Antibody variants against an NlpC/P60 domain-containing protein

The target is an NlpC/P60 domain-containing protein: MRSSILAIFLSLSCLATAPCQADQVAEDFHTVRQQLADEPSLLERTGESAEKAAERALAFIGIRYRRGGSSPETGFDCSGLVNHVFKSVGTVLPRTAREMSHRGETVHKDELQPGDLVFFNTMRRAFSHVGIYLGNQQFVHAPASGGKVRIDDLREKYWGKRYNGARRIDGI

The starting antibody Fv, with heavy (HC) and light (LC) chains each numbered sequentially: VH: QVQLQESGAGLVKPSETLSLTCGVAGGSISDYSWSWIRQPPGKGLEWIGEIHDNGFTLYNPSLKSRVTISVDTSKSQFSLKLSSVTAADTAVYYCARLYYYDFFPTGLAYWGQGTLVTVSS VL: DIQMTQSPSILSASVGDRVTITCRASQSNVLDTAWYQQKPGKAPTLVIYDGDNLQSGVPSRFSGTESGTEFTLTISSLQPDDFATYYCQQSGIGSLTFGQGTKLEIK

Predicted structure:
């Protein structure tokens, strides 16, 4: 049940097809939440604020991207989502992706855990985009204008090429 | 269908500022990234720079000390200023749209028709 | 700064020929590549993006490949409409560079 359900997000045709996005997103959200609750190693880690932040980010799937946005009512930009989610678990992060990239401890890609911040070079600029890692190579983010908060995969060509490191925020 | 149109003076004197505007019709300007490219007569393409929907600019390092790109969303326009021009700046100037993430192609899919700017005394 | 070296500069061919144009990046840190067709007096048009994806409306005789620092555009059976100048393009962090172009001429 574990990684294979999250890997299903990766391999399914829903990456390219709009008709099943809403249904798949709802199923994915419910499934990921159940998996986090069922895993014994996750139970030992459920007291960590970062893992709780990852879980709370799932509640915002489908909220529209808005440049400069910091709330579900106005919409989110990439760092606005992360900032809002981490504030809800008692951690105040800087407002921009680049500033966030200097917080916490550096995490090697092979050691990613749910709640780690993942950074990307999306506008041909270093650390221009941020998301929250969910496990199984997946992350949640507010992508760009015209988009909505969603789950994407580090193994996709676009995100894999642009990946620029990760940070673990201590004290959550 | 989005349409791009360059406009501005076709003749600029040396040491002055080249100024162009790209009008955008048939689509939103605020959801995309916008580029300027030039082509000297008989030569290849040179990227000048781009402006993103969040206001960030990226400039060709060889030109960045002389280039300003800006956007006016209320007029659906973006613009290029190139200061201190010389004859080497004579070229056809194109504006183009980069489809941005949600998203990507990573190529320049939409181009204006181009406008020749000549730098001559 | 990433240079894109395109070859050949001029390619003479006949209708029906298979032609290949090659572009080589000076460094391996290229994020994306594209190919453009330009006819005299016209703006460039996108043919291939992200190495091997065909732009909408481009005939299927066009294809692209990428391998390391080498990128190719292939036209499998040349048509009269295909005689033009072709440019490769890379993008990376803070950079966007075109090759110098290949003029594809009728033999």
């Amino acid at each position: 049940m574990r990684s294979s359900i999250l890997a299903i997000f990766l391999s399914l045709s829903c990456l390219a097809t709009a008709p099943c996005q809403a249904d798949q997103v709802a199923e994915d959200f419910h499934t990921v939440r159940q998996q986090l609750a069922d895993e014994p190693s996750l139970l030992e880690r459920t007291g960590e604020s970062a893992e709780k932040a990852a879980e709370r980010a799932l509640a915002f799937i489908g909220i529209r991207y808005r440049r400069g946005g910091s709330s579900p009512e106005t919409g989110f930009d990439c760092s606005g989502l992360v900032n809002h989610v981490f504030k809800s678990v008692g951690t105040v992060l800087p407002r921009t992706a680049r500033e966030m990239s200097h917080r916490g401890e550096t995490v090697h890609k092979d050691e990613l855990q749910p709640g780690d911040l993942v950074f990307f070079n999306t506008m041909r600029r270093a650390f221009s985009h941020v998301g929250i890692y969910l496990g199984n190579q997946q992350f949640v983010h507010a992508p760009a204008s015209g988009g909505k908060v969603r789950i994407d995969d580090l193994r996709e060509k676009y995100w894999g090429k642009r990946y620029n490191g990760a940070r673990r925020i201590d004290g959550i | 269908q989005v349409q791009l149109q360059e406009s501005g003076a076709g003749l600029v004197k040396p040491s002055e500022t080249l100024s162009l505007t790209c009008g955008v019709a048939g689509g939103s300007i605020s959801d995309y990234s916008w580029s300027w490219i030039r082509q000297p007569p008989g030569k290849g393409l040179e990227w000048i720079g781009e402006i993103h929907d969040n206001g960030f600019t990226l400039y060709n390092p060889s030109l960045k000390s002389r280039v300003t790109i800006s956007v006016d969303t209320s007029k659906s326009q973006f613009s290029l200023k190139l200061s201190s021009v010389t004859a080497a700046d004579t070229a056809v100037y194109y504006c183009a749209r980069l489809y941005y993430y949600d998203f990507f192609p990573t190529g320049l899919a939409y181009w204006g028709q181009g406008t020749l700017v000549t730098v001559s005394s | 700064d990433i240079q894109m070296t395109q070859s050949p500069s001029i390619l003479s061919a006949s209708v029906g020929d298979r032609v290949t144009i090659t572009c080589r990046a000076s460094q391996s840190n290229v994020l994306d590549t594209a190919w453009y067709q330009q006819k005299p007096g016209k703006a460039p048009t996108l043919v291939i993006y992200d190495g091997d994806n065909l732009q909408s409306g481009v005939p299927s005789r066009f294809s692209g490949t990428e391998s390391g620092t080498e990128f190719t555009l292939t036209i499998s059976s040349l048509q009269p409409d295909d005689f033009a100048t072709y440019y490769c393009q890379q993008s990376g962090i803070g950079s966007l560079t075109f090759g110098q172009g290949t003029k594809l001429e009728i033999k």

All structures and outcomes here are a model's predictions, and none has been verified by experiment.

What happens when HC Y101G and LC D32Y are made together? The design is predicted to bind far worse than the start, which remains the current lead. HC Tyr101 had rested against target Pro143 and Ala144, and LC Asp32 had formed a salt bridge with target Arg162. The variant cannot be placed reliably on the target, and either substitution could be responsible.

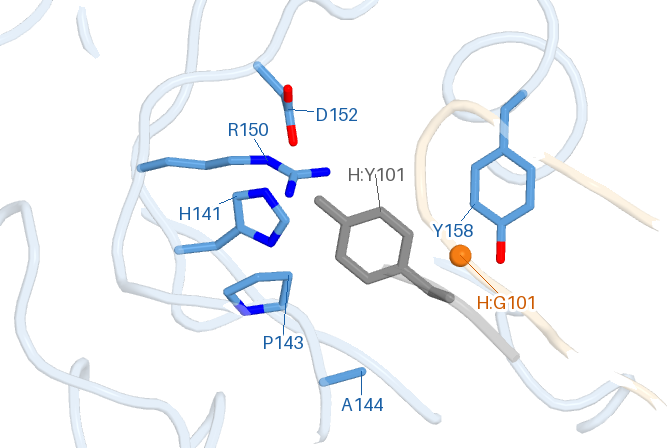
HC Y101G is overlaid on the earlier pose near target Pro143 and Ala144, with the old side chain gray, the new residue orange and the target blue. Only one of the repeated predictions is pictured each time, with dashes for its possible hydrogen bonds; the text follows the consensus of the predictions, so the two can differ.

How do HC F56I and HC D102Y fare? Predicted affinity increases, making this the current lead. HC Ile56 touches target Arg125, as phenylalanine did. HC Tyr102 trades a salt bridge with target Arg150 for a hydrogen bond to Glu156 and packing against Leu6, Tyr158 and Trp159. Tyrosine plausibly suits this aromatic patch with its acidic edge, but the antibody also shifts position, and neither substitution can be credited alone.

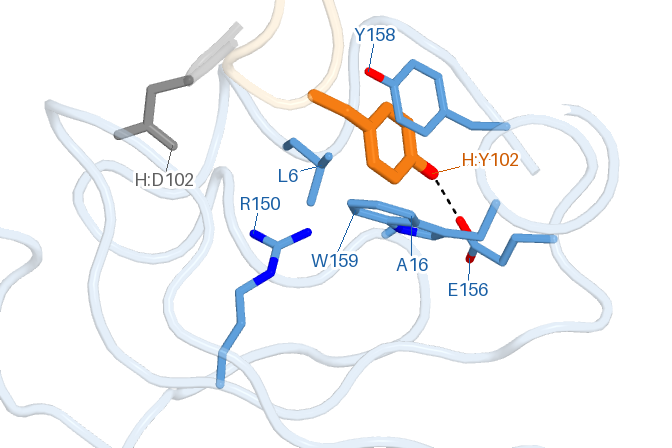
HC D102Y is shown near target Arg150, Glu156, Tyr158 and Trp159, with the old binder overlaid on the new pose.

What follows from HC F103G with LC G51D? The result is a predicted gain, and both are carried forward. HC Gly103 only grazes target Ala144, giving up the ring's contacts with Pro143, Gly146, Gly147 and Arg150. LC Asp51 forms salt bridges with target Lys157 and Lys161, where glycine had no lasting contact. These charge pairs may outweigh the lost packing.

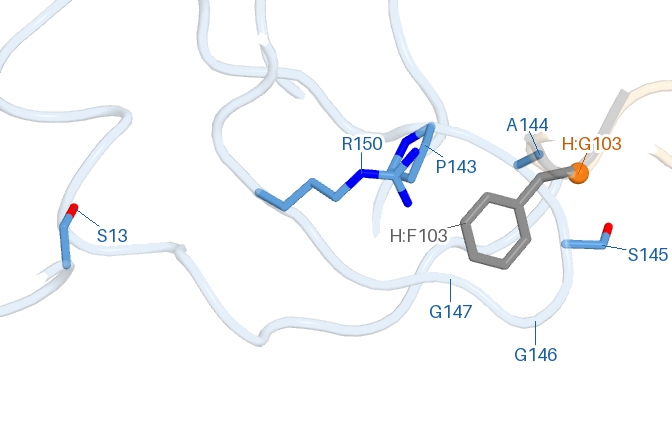
HC F103G is shown beside target Pro143 through Gly147 and Arg150.

What is the effect of LC L31I and LC D50I? Predicted affinity decreases, so neither is kept. LC Ile31 retains a backbone hydrogen bond to target Lys161. LC Ile50 lies against target Tyr158 but loses aspartate's salt bridge with Arg162 and a backbone hydrogen bond to Lys157. Removing an acid beside this basic helix is a likely cause.

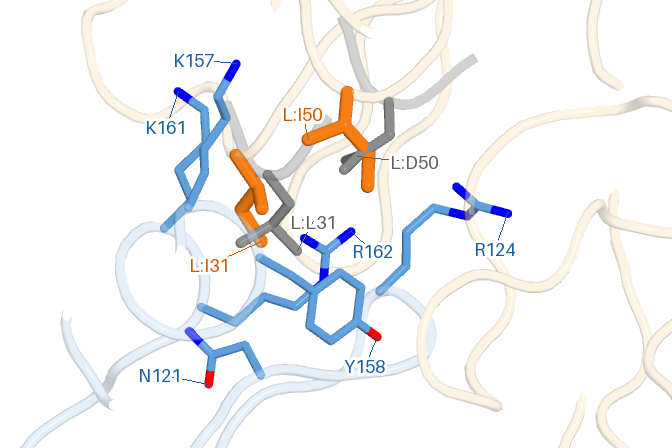
LC L31I and D50I are shown with target Lys157, Tyr158, Lys161 and Arg162.

How does HC N54L with LC D51T compare? It is predicted to bind worse, and the current lead stands. HC Leu54 contacts target Arg67, as asparagine did. LC Thr51 loses both salt bridges to the target lysines, and LC Leu31 and Asp32 lose their bonds to target Lys161 and Arg162. Although LC Glu66 picks up Lys161, the contacts point toward the light-chain substitution.

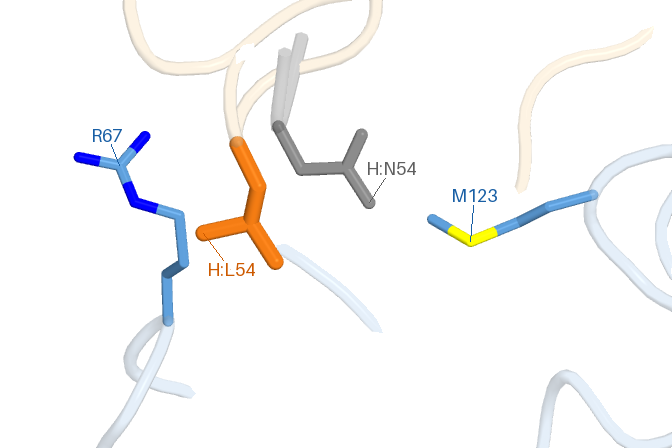
HC N54L is shown near target Arg67 and Met123.

What do HC L58F and HC F104P do? They bring a large predicted loss and are dropped. In the current lead, HC Leu58 lies against target Arg124 and Arg125, while HC Phe104 nestles among target Thr122, Met123, His129, Ala144, Tyr158 and Trp159. Proline probably cannot fill that pocket, but the model finds no dependable arrangement of this complex to inspect.

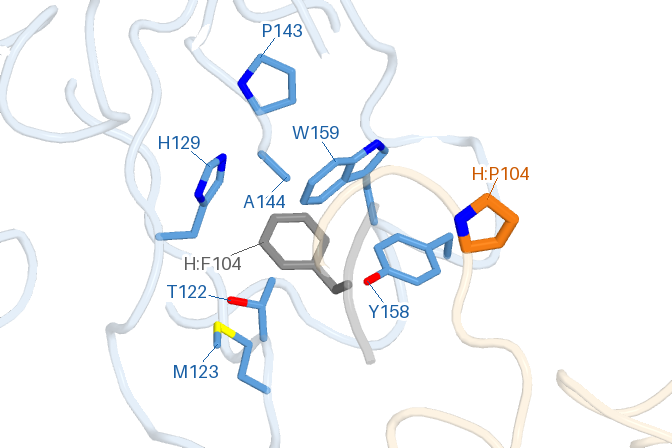
HC F104P is overlaid on the earlier pose among target Met123, His129, Tyr158 and Trp159.

What if HC F104P is paired with HC Y102R instead? Predicted affinity falls sharply, and the current lead is unchanged. HC Arg102 forms a salt bridge with target Glu156 but lacks tyrosine's contact with Trp159. HC Pro104 still touches target Thr122, Met123 and His129, yet no longer packs against Ala144, Tyr158 or Trp159. Both designs with this proline suggest that the aromatic ring matters, though neither isolates it.

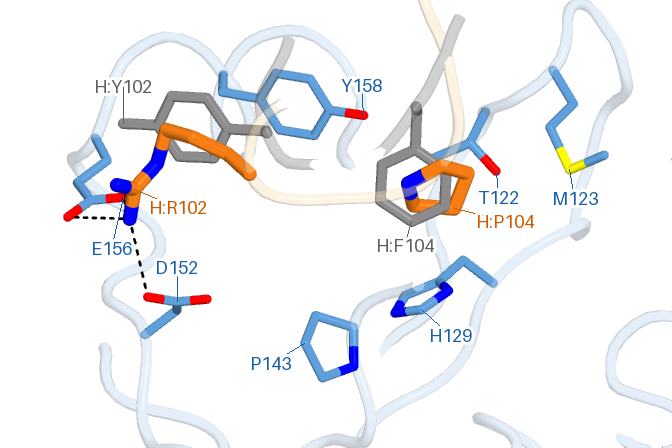
HC F104P and Y102R are shown with target Met123, His129, Glu156 and Tyr158.

Where do HC N54D and HC Y101P leave the design? Predicted affinity is about the same, and the pair is not adopted. HC Asp54 exchanges contact with target Arg67 for a salt bridge with Arg125. HC Pro101 loses tyrosine's contact with target Tyr158, and neighboring HC Tyr102 lets go of target Glu156 and Trp159. A benefit and a cost may be cancelling.

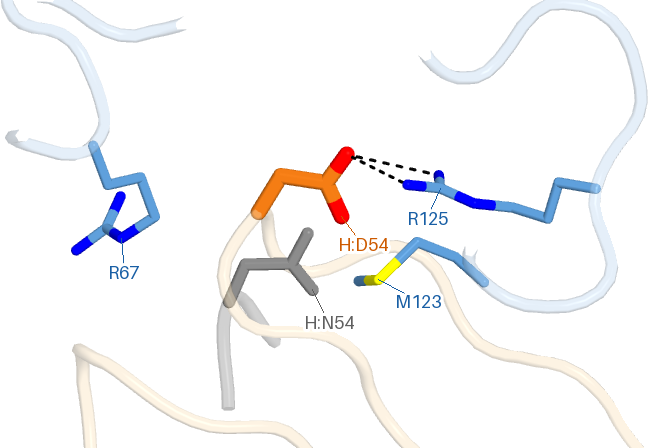
HC N54D is shown with target Arg67, Met123 and Arg125.

What comes of LC D50E with LC D51Y? This design is predicted to bind better and becomes the current lead. LC Glu50 keeps the salt bridge with target Arg162 and also reaches Tyr158. LC Tyr51 lies against target Lys157 and Lys161, whose salt bridges pass from the former aspartate to framework residue LC Glu66. The lysines thus seem to gain a surface for their hydrocarbon stems while keeping a charged partner.

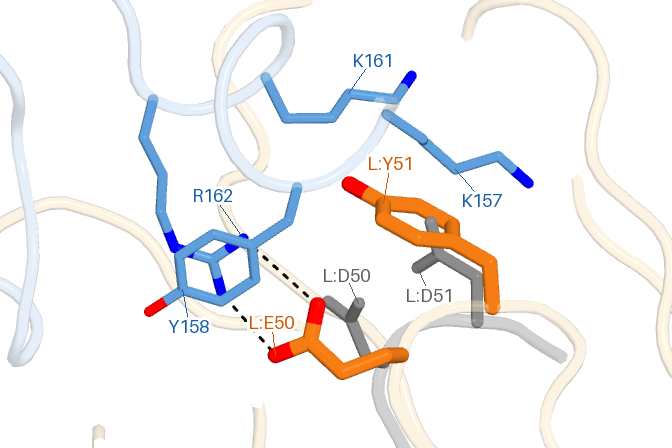
LC D50E and D51Y are shown with target Lys157, Tyr158, Lys161 and Arg162.

How about LC L31I with LC G94D? Predicted binding is essentially unchanged, so the current lead stays. LC Ile31 packs against target Arg162, replacing leucine's backbone hydrogen bond there and its contact with Asn121. LC Asp94 preserves glycine's hydrogen bond with target Arg124. That bond joins two backbones, which may explain why a new side chain is tolerated.

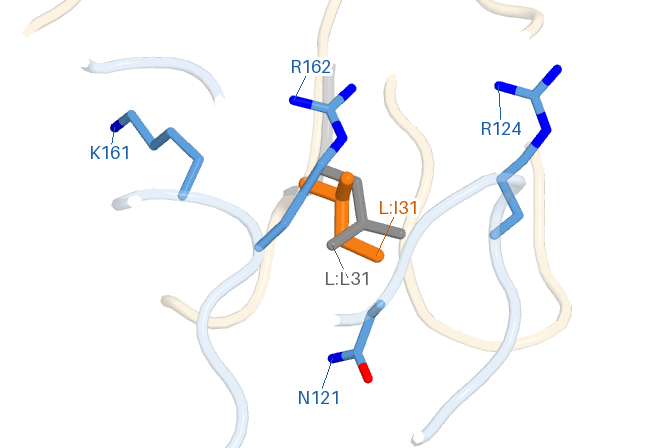
LC L31I is shown near target Asn121 and Arg162.

What results from HC Y102V and LC D52T? The design is predicted to bind much worse and is set aside. HC Val102 still touches target Tyr158 and adds a backbone hydrogen bond to Arg150, but loses Glu156 and Trp159. LC Thr52 merely brushes target Lys157, where aspartate formed a salt bridge. Either the missing ring or the missing charge could account for this.

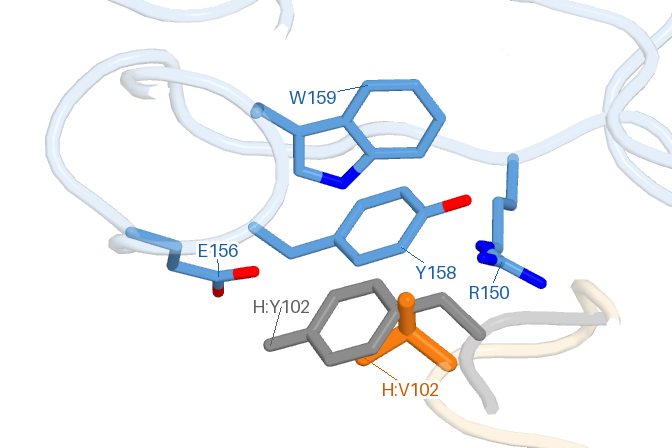
HC Y102V is shown with target Arg150, Glu156, Tyr158 and Trp159.

How does the design respond to HC Y101V and HC G103R? There is a large predicted loss, and neither is retained. HC Val101 scarcely reaches target Tyr158, against which tyrosine had packed. HC Arg103 finds no stable partner, and HC Phe104 loses contact with target Met123. A positive charge near target Arg150 may add to the cost.

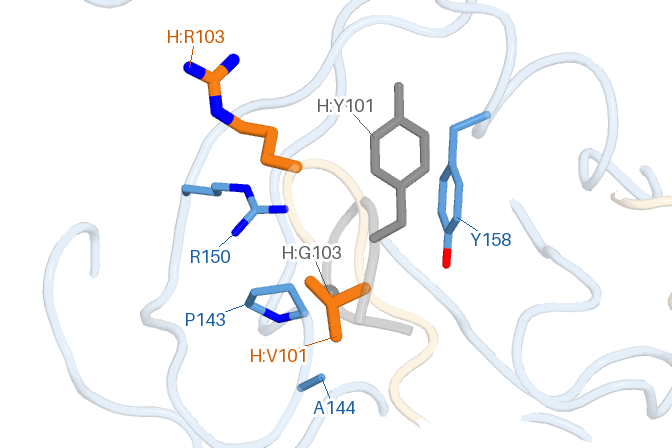
HC G103R and Y101V are shown near target Ala144, Arg150 and Tyr158, with the old binder overlaid on the new pose.

What does LC Y51D do alone? Predicted affinity decreases, so tyrosine stays. LC Asp51 replaces packing against target Lys157 and Lys161 with salt bridges to both. With LC Asp52 and Glu66 already pairing with these lysines, another acid probably offers less than a ring does.

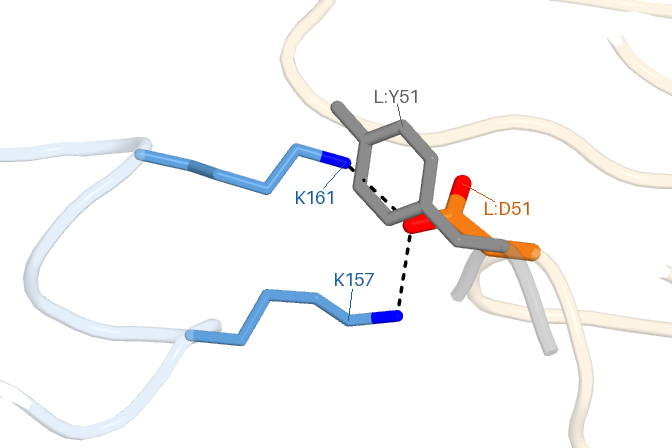
LC Y51D is shown beside target Lys157 and Lys161.

What does HC N54D do alone? It gives a predicted gain and joins the current lead. HC Asp54 keeps asparagine's contact with target Arg67 and adds a salt bridge with Arg125, supplying charge with little change in shape. This supports the idea that HC Y101P offset its benefit earlier, although the light chain has since changed.

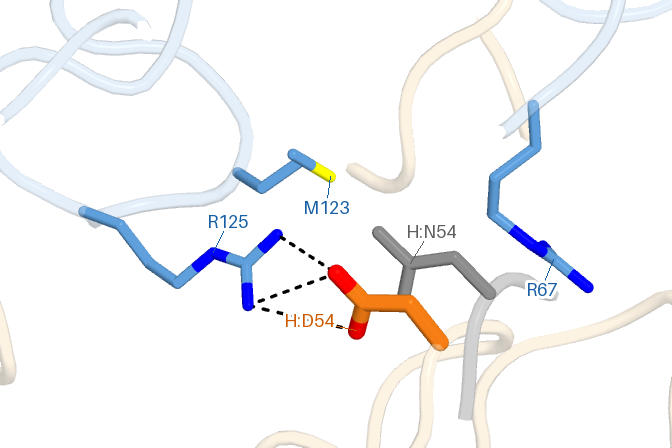
HC N54D is shown near target Arg67, Met123 and Arg125.

What is the effect of HC Y101G by itself? Predicted affinity decreases greatly, and tyrosine is kept. HC Gly101 hardly meets target Tyr158, and LC Asp32 loses a salt bridge with target Arg124. Lost packing may not be the whole explanation, since proline also lost this contact with a milder result. Flexible glycine may additionally loosen a loop that proline holds in shape.

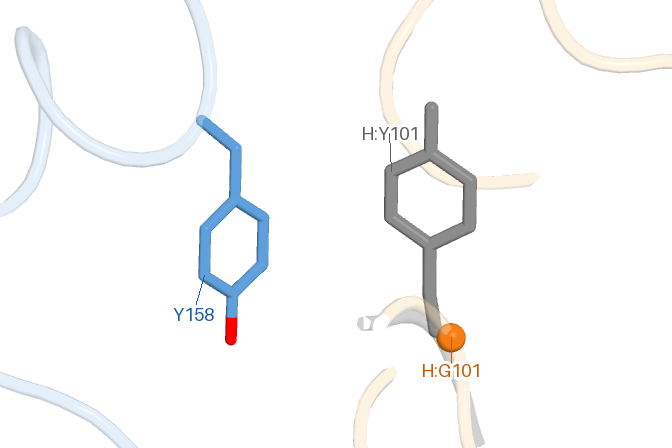
HC Y101G is shown beside target Tyr158.

The best design overall is predicted to bind far better than the start. It carries HC N54D, F56I, D102Y and F103G, with LC D50E and G51Y: VH: QVQLQESGAGLVKPSETLSLTCGVAGGSISDYSWSWIRQPPGKGLEWIGEIHDDGITLYNPSLKSRVTISVDTSKSQFSLKLSSVTAADTAVYYCARLYYYYGFPTGLAYWGQGTLVTVSS VL: DIQMTQSPSILSASVGDRVTITCRASQSNVLDTAWYQQKPGKAPTLVIYEYDNLQSGVPSRFSGTESGTEFTLTISSLQPDDFATYYCQQSGIGSLTFGQGTKLEIK

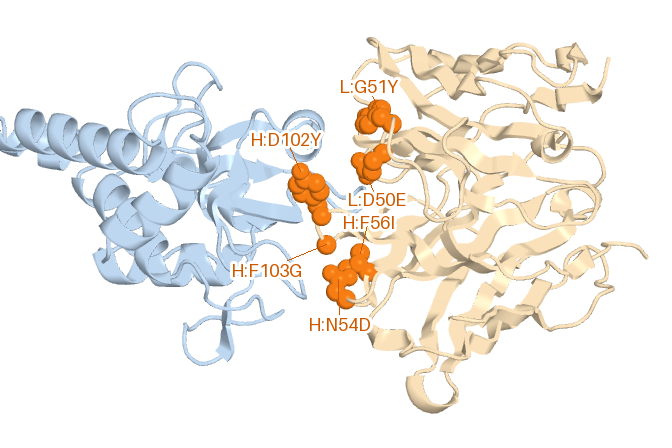
The final complex is shown with the target pale blue, the binder pale orange and the side chains that differ from the start as orange spheres.

For this target, the predictions favor an aromatic third heavy-chain loop: HC Tyr101 against target Tyr158, HC Tyr102 spanning target Glu156, Tyr158 and Trp159, and HC Phe104 in the pocket lined by target Met123, His129 and Trp159. Glycine suffices at HC position 103.

Around that core, they favor acids facing basic residues. HC Glu50, Asp53 and Asp54 meet target Arg124, Arg67 and Arg125, respectively. LC Asp32 and Glu50 pair with target Arg162, while LC Asp52 and Glu66 serve the target's Lys157 and Lys161 patch, leaving LC position 51 better suited to tyrosine. The predictions argue against glycine at HC position 101 and, on the less direct evidence of paired substitutions, against removing the rings at HC positions 102 and 104, placing arginine at HC position 103, or neutralizing LC positions 32, 50 and 52.